# Designing a nanobody against a UPF0033 domain

A tyrosine stands on one helix of this target, a UPF0033 domain-containing protein from the Terrabacteria group. Beside it lie a methionine and several acidic residues, with a cysteine-proline loop and a second, partly basic helix completing the site. The binder is a nanobody of 116 residues. All structures here are predicted, and each verdict on binding is computed from them rather than measured.

Target sequence: MQIVDARGLSCPEPAMMAYDALEEFPNEPVKILVSNATSKVNVSEVARRKRREVTVERDGDDFVIIVQ

Starting nanobody: QVQLQESGGGLVQAGGSLRLSCAASGNVDSIDAVGWYRQAPGKEREFVAGIAGDSISYADSVKGRFTISRDNAKNTVYLQMNSLKPEDTAVYYCAALSLVEVEKYWGQGTQVTVSS

Predicted starting complex, target first:
């Protein structure tokens, strides 16, 4: 599973990182970590637009976005 | 389709300033985010700054020196680069992310060279 740590980063950087990771690993699970709800929404949207399954979990104040 | 054209690169002395422009054309209403990246010789392309709506992000190495801004009437994003250092030398690229098209579009790049 590929891990993209975008915690502490502001929009739009996490979404752009997510796009790049999903392009590089189109057939592998990717875990993306973000620290705010805006990034959670934007990262999830990138993954859904790429036709990937998205699961979102909380980890304290952070969000864990699992793309399968 | 979106087309991006960078301009404003060049040669500048350390401590100087440059302003880069990224003009977008084509399906510009589909653009959700615009970012600046840079790539120095022999290194990987790295994120510099990005803008989406009212949100702005900077890489740590440029915070306080670079400012990203947007002119929606001209469909142009700017990168004001102040207090330039030799390590800022790179080809600078703009990129636009479209969620509707599920695409990231790249410009051709503009060379920035900062001499000692």
């Amino acid at each position: 599973m590929q891990i993209v740590d975008a915690r502490g980063l502001s929009c739009p950087e996490p979404a752009m990182m997510a796009y790049d990771a999903l392009e590089e690993f189109p057939n592998e699970p990717v875990k993306i970590l973000v620290s705010n709800a805006t990034s959670k929404v934007n990262v999830s949207e990138v993954a859904r637009r790429k036709r990937r399954e998205v699961t979102v979990e909380r980890d304290g104040d952070d969000f864990v976005i699992i793309v399968q | 389709q979106v087309q991006l054209q960078e301009s404003g690169g060049g040669l500048v002395q350390a401590g100087g300033s440059l302003r880069l422009s990224c003009a977008a054309s084509g399906n510009v209403d589909s653009i959700d985010a615009v970012g600046w990246y840079r790539q120095a010789p022999g290194k990987e392309r790295e994120f510099v700054a990005g803008i989406a709506g009212d949100s702005i992000s900077y890489a740590d190495s440029v915070k306080g020196r670079f400012t990203i801004s947007r002119d929606n009437a001209k469909n142009t994003v700017y990168l004001q680069m102040n207090s330039l250092k030799p390590e800022d030398t790179a080809v600078y690229y703009c990129a636009a992310l479209s969620l509707v098209e599920v695409e990231k579009y790249w410009g051709q790049g503009t060379q920035v060279t900062v001499s000692s």

Numbering is sequential along each chain and follows no antibody scheme. The tyrosine is target Y19, which the nanobody approaches with CDR3, while CDR1 and CDR2 face the loop from target S10 to P12. Each variant is made from, and compared with, the working design, the best found up to that point. Replacements are always in the binder.

## CDR1, CDR2 and the rim of the site

The first variant carries G35R in CDR1, and predicted affinity falls sharply. The glycine only grazes target M16, yet with arginine the nanobody has no reliable docking position. A long, charged side chain may simply not fit there.

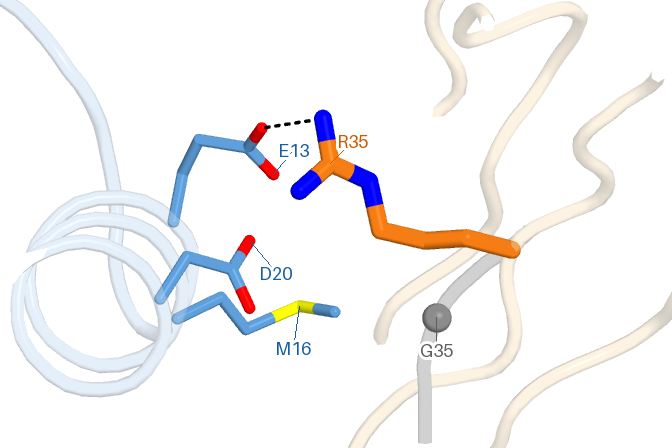
G35R near target E13, M16 and D20, with the old side chain in gray, the new one in orange and target residues in blue. The close-ups each come from a single predicted structure, whose polar contacts are dashed; the description keeps to bonds found in a majority of the models.

G35I is also predicted to be very damaging, and again no convincing complex forms. Isoleucine would ordinarily make a good partner for methionine. Since both a charged and a hydrophobic replacement fare badly, the likely problem is bulk, or the loss of glycine's backbone freedom.

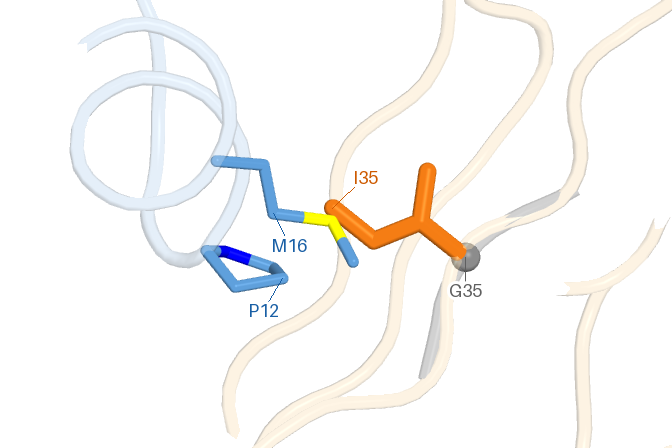
G35I near target P12 and M16, with the variant laid onto the earlier design's pose.

In CDR2, Y58S is predicted to be tolerated. Neither residue keeps a consistent contact with the target, so removing the ring takes nothing evident from the interface. The working design keeps its tyrosine.

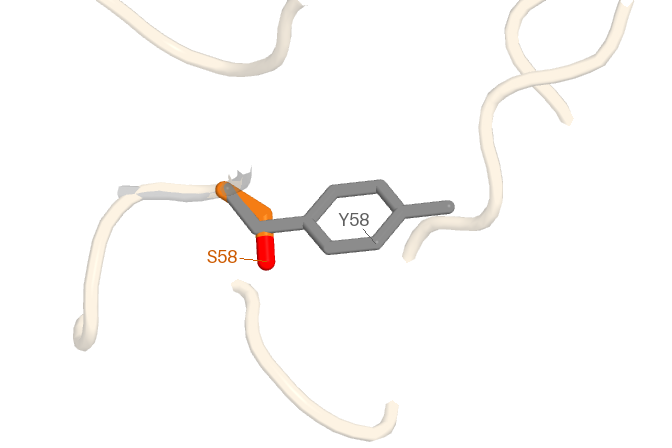
Y58S, with no target residue close enough to be drawn.

Combining V34S in CDR1 with I56V in CDR2 leaves predicted affinity about level. Binder V34 brushes target M16, and serine brushes both P12 and M16. At position 56, either side chain only skims target S10 and C11. These contacts appear too marginal to matter, and the pair is not kept.

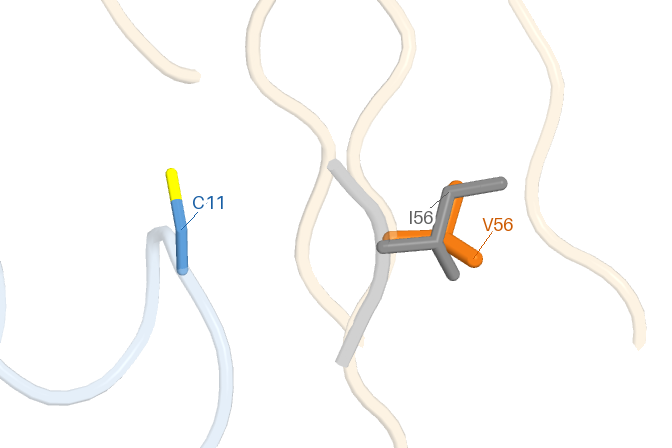
I56V beside target C11.

V34F likewise makes little predicted difference and is set aside. Despite its size, phenylalanine only just reaches target P12 and M16, although binder L97 now packs against M16. Position 34 thus seems far less sensitive to size than position 35 next door.

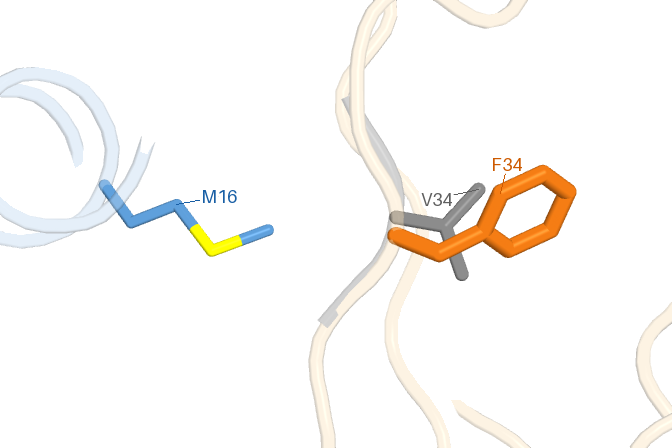
V34F near target M16.

## CDR3 along the tyrosine helix

With K104R, the nanobody is predicted to bind much more weakly. The lysine lies against target Y19, makes a backbone hydrogen bond to it and forms a salt bridge with target D20. Arginine preserves the charge but yields no dependable pose. Its broad, flat guanidinium group may not fit an arrangement that suits a slender chain ending in an amine.

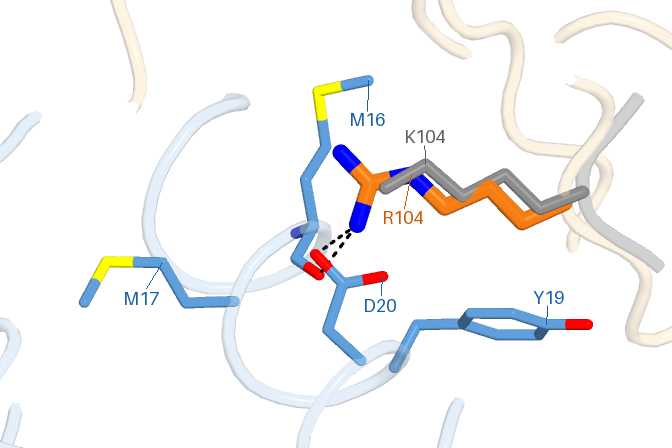
K104R among target M16, M17, Y19 and D20.

One position earlier, E103Q leaves predicted binding essentially unchanged. Glutamate and glutamine both make only glancing contact with target Y19, and removing the negative charge brings no clear gain. The starting sequence remains the working design.

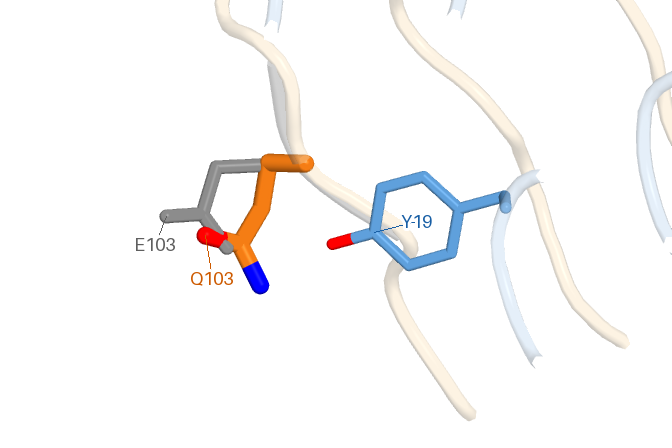
E103Q beside target Y19.

## CDR2 at the cysteine-proline loop

A52F and I56T together are predicted to be neutral and are not retained. Binder A52 rests on target P12, whereas phenylalanine also covers C11 and N42. Threonine at 56 stays as peripheral as isoleucine, and binder L97 picks up target M16. The wider contact does not translate into a better result for this pair.

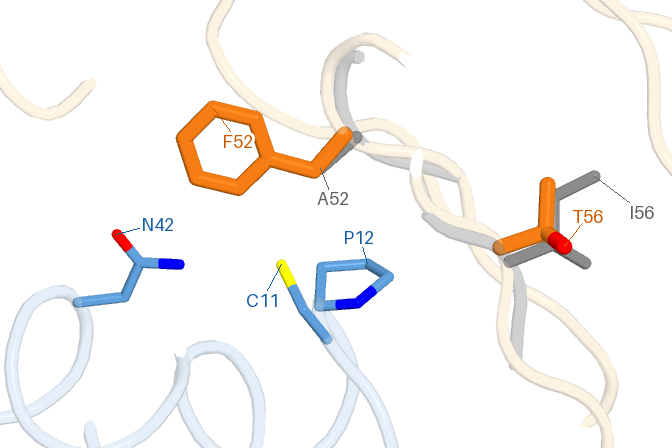
A52F and I56T with target C11, P12 and N42.

Predicted affinity rises with A52K, which enters the working design. The lysine extends the contact from target P12 to C11, and target M16 exchanges binder Y37 for L97 as a packing partner. Phenylalanine also reached C11, so packing alone does not explain the gain. A flexible chain with a polar, positive tip may better suit a spot near target N42 and E45.

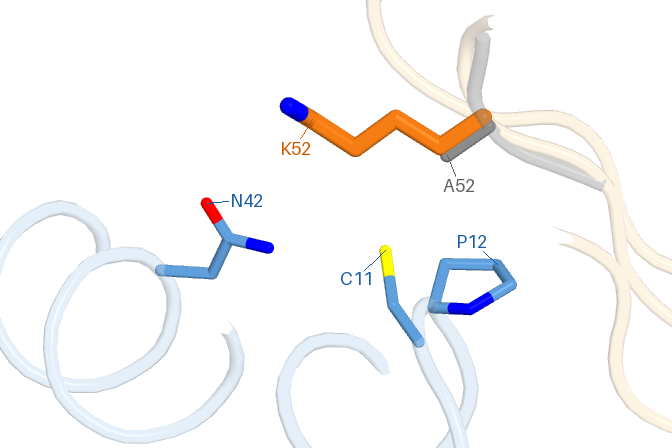
A52K with target C11, P12 and N42.

## CDR3 across the two helices

L99Q is predicted to weaken binding. In the working design, this leucine packs against E45, V46 and R49 on the target's second helix, while glutamine merely grazes R49. A new hydrogen bond from binder K52 to target N42 and packing of binder V102 on target Y19 do not compensate. Valine and the carbon stems of the two charged residues probably form a patch that prefers a hydrophobic partner.

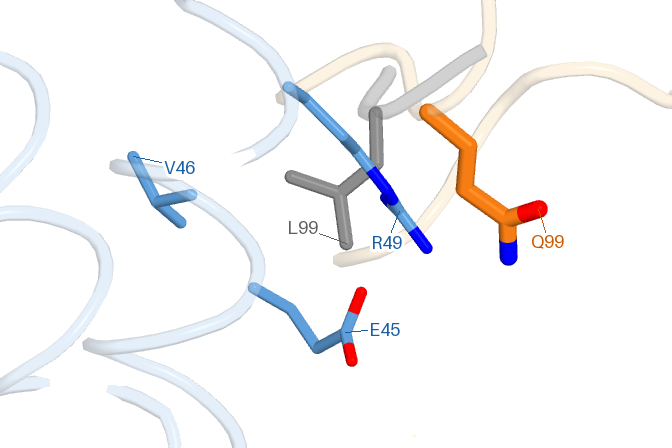
L99Q facing target E45, V46 and R49.

K104Y causes a steep fall in predicted affinity. At this stage the lysine packs on target M16 as well as Y19, and retains its backbone hydrogen bond and its bridge to D20. Tyrosine cannot form that salt bridge, and no reliable pose emerges. Together with K104R, this suggests that both charge and shape matter.

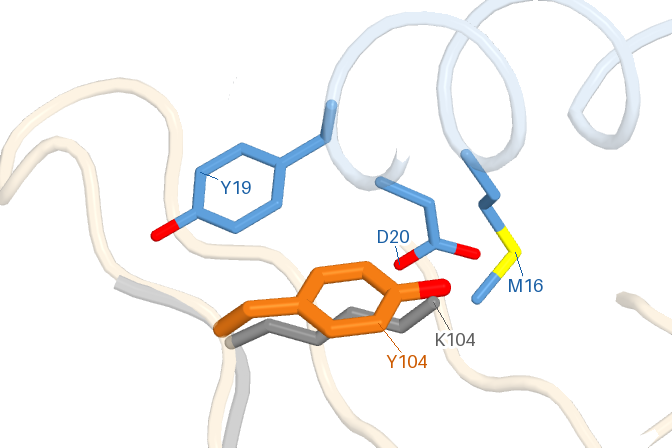
K104Y near target M16, Y19 and D20.

L99S is predicted to be strongly damaging. The packing on target E45, V46 and R49 disappears, leaving a backbone hydrogen bond to R49, while binder K52 again bonds to target N42. Serine is both polar and short, which may explain why it does worse than glutamine.

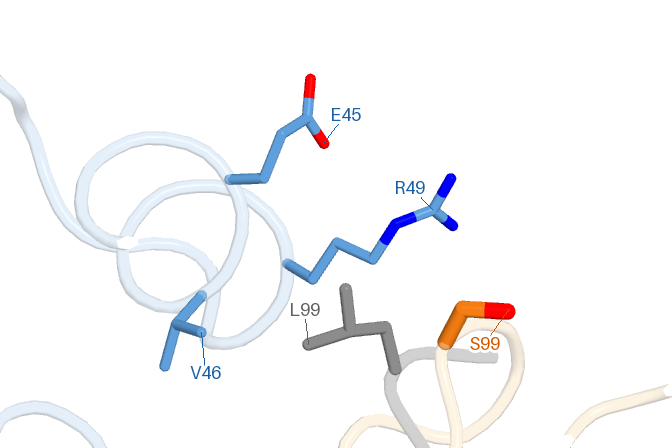
L99S opposite target E45, V46 and R49.

The double replacement V102D and E103K is predicted to bind far more tightly, and both changes join the working design. Binder V102 packs on target R49 and K50. Aspartate keeps the K50 packing and adds a salt bridge to it, along with a backbone hydrogen bond to target Y19, though it sits near the like charge of target E23. Lysine at 103 still only brushes Y19. Elsewhere, binder K52 bonds to target N42 and binder L97 leaves M16. The salt bridge is a plausible source of the gain, but neither replacement is tested alone, so the credit belongs to the pair.

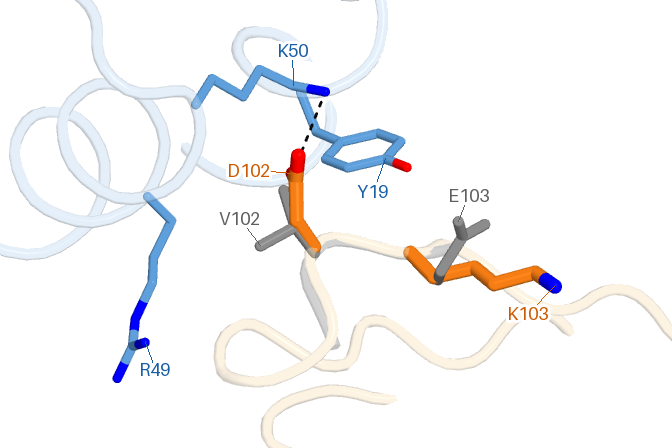
V102D and E103K with target Y19, R49 and K50.

Predicted affinity drops heavily with L97P. The leucine lies against the ring of target Y19, and the proline variant has no credible docking position. Proline shortens the side chain, removes a backbone amide hydrogen and restricts the backbone, any of which could upset CDR3.

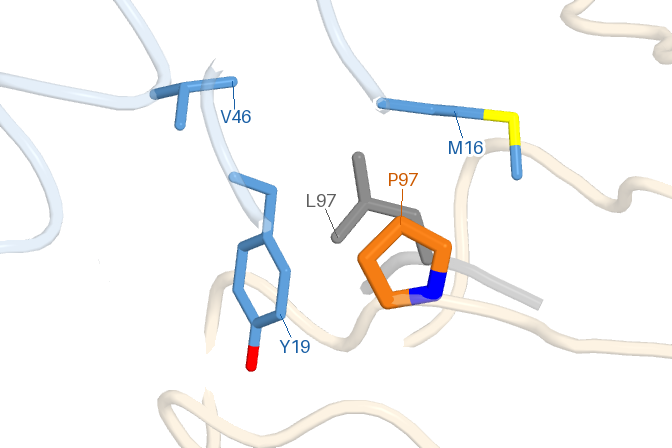
L97P near target M16, Y19 and V46.

The more conservative L97V is also predicted to bind more weakly, though the loss is smaller. Valine still packs on target Y19, but the surrounding contacts shift. Binder K52 gains a salt bridge to target E45, and binder L99 gains packing on Y19 and R49. Meanwhile, binder A33 loses target P12, K52 loses C11, and K104 loses its backbone hydrogen bond to Y19. Leucine's extra reach may help seat the whole interface.

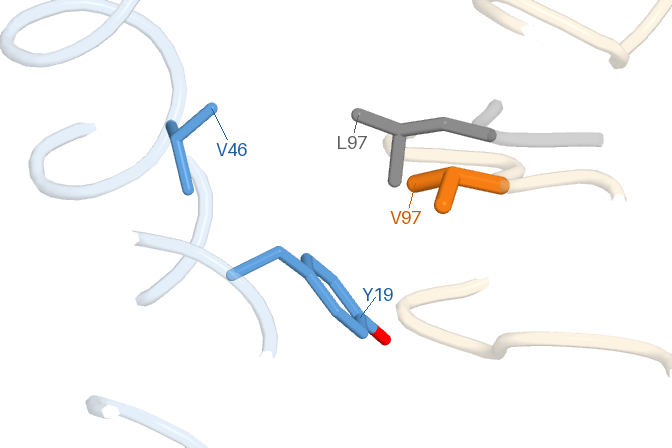
L97V beside target Y19 and V46.

L99I is predicted to be advantageous and is carried forward. In the current working design, leucine packs on target E45 and V46, and isoleucine adds R49. Binder L97 regains target M16, while the hydrogen bond from binder K52 to target N42 is lost. The two isomers are equally large and similarly hydrophobic, so branching nearer the backbone probably gives a better fit to this helix.

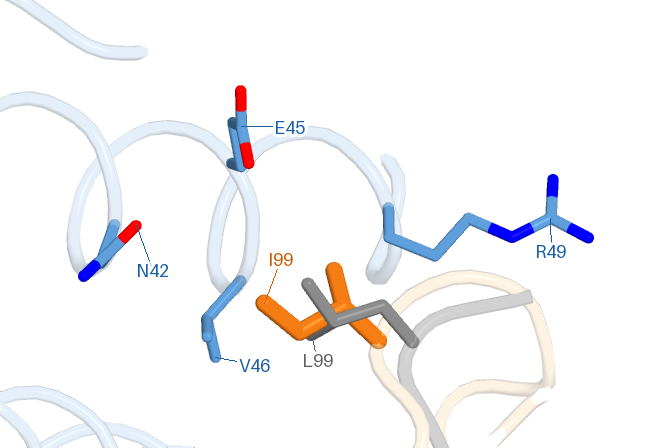
L99I with target N42, E45, V46 and R49.

## The loop and the second helix

In CDR2, S57K lowers predicted affinity greatly. The serine packs on target S10 and hydrogen-bonds both to its backbone and to target E13. Lysine trades these contacts for a salt bridge with E13, and binder L97 gains packing on target A15. A short hydroxyl side chain seems to fit this loop closely in a way that a long, charged one cannot.

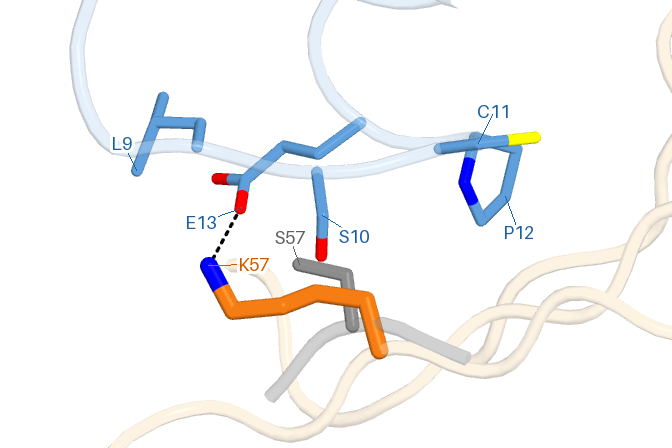
S57K beside target L9, S10, C11, P12 and E13.

Back in CDR3, I99A is predicted to bind much more weakly. As with serine, packing on target E45, V46 and R49 gives way to a backbone hydrogen bond with R49, and binder K52 bonds to target N42. Alanine is nonpolar, so the position appears to need volume as well as hydrophobicity.

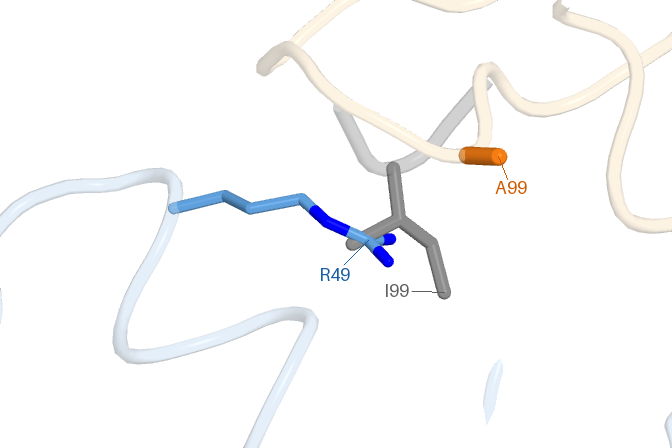
I99A near target R49, with the old binder laid onto the new pose.

With A33L in CDR1, predicted affinity falls. Alanine rests on target P12, and leucine reaches M16 as well. Binder K52 gains packing on target N42, but binder L97 loses M16. The larger residue may compete with L97 for the methionine instead of filling empty space.

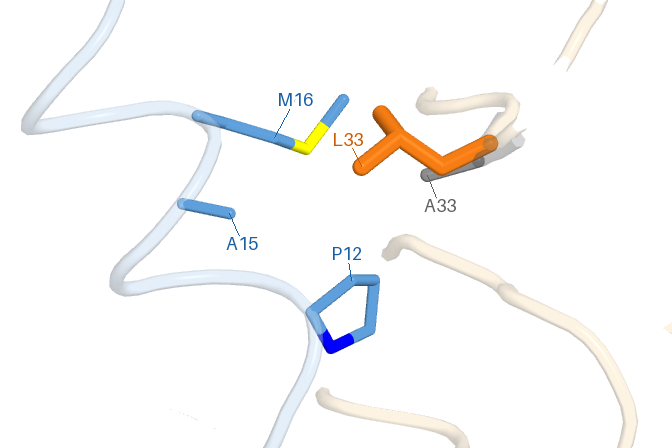
A33L near target P12, A15 and M16.

## What the target asks of a binder

The best design carries A52K, L99I, V102D and E103K, and is predicted to bind far more tightly than the starting nanobody, with a confidently modelled interface.

Final nanobody: QVQLQESGGGLVQAGGSLRLSCAASGNVDSIDAVGWYRQAPGKEREFVAGIKGDSISYADSVKGRFTISRDNAKNTVYLQMNSLKPEDTAVYYCAALSIVEDKKYWGQGTQVTVSS

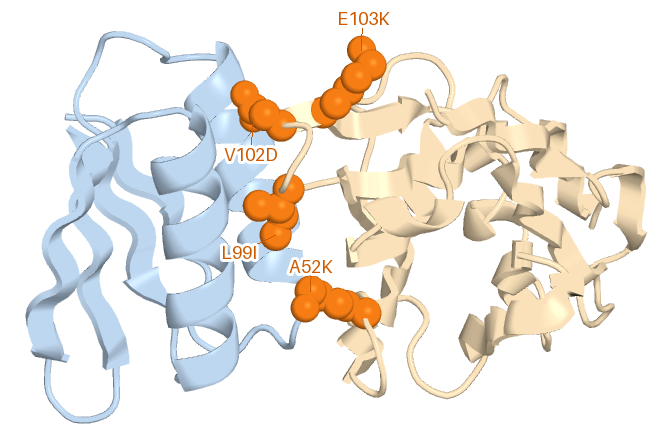
The whole final complex, with the target in pale blue, the binder in pale orange and the side chains that differ from the start as orange spheres.

On the tyrosine helix, the predictions favor binder L97 against target M16 and Y19, and binder K104 lying along Y19 and pairing with D20. On the second helix they favor a bulky aliphatic residue at binder position 99, with isoleucine the best tried, covering target E45, V46 and R49. Binder D102 pairs with target K50 and is favored in combination with K103.

At the loop, the predictions favor binder K52 over target C11 and P12, and the small hydroxyl of binder S57 bonding to target S10 and E13. Binder A33 and G35 are best left small. Binder Y37, F47, S55 and V100 also contact the target but are not varied, while positions 34, 56 and 58 tolerate the replacements tried.

The predictions disfavor added bulk at binder positions 33, 35 and 57, valine or proline at 97, a small or polar residue at 99, and arginine or tyrosine at 104. At this site, matching a charge or adding a contact appears to help only when the side chain also fits the space.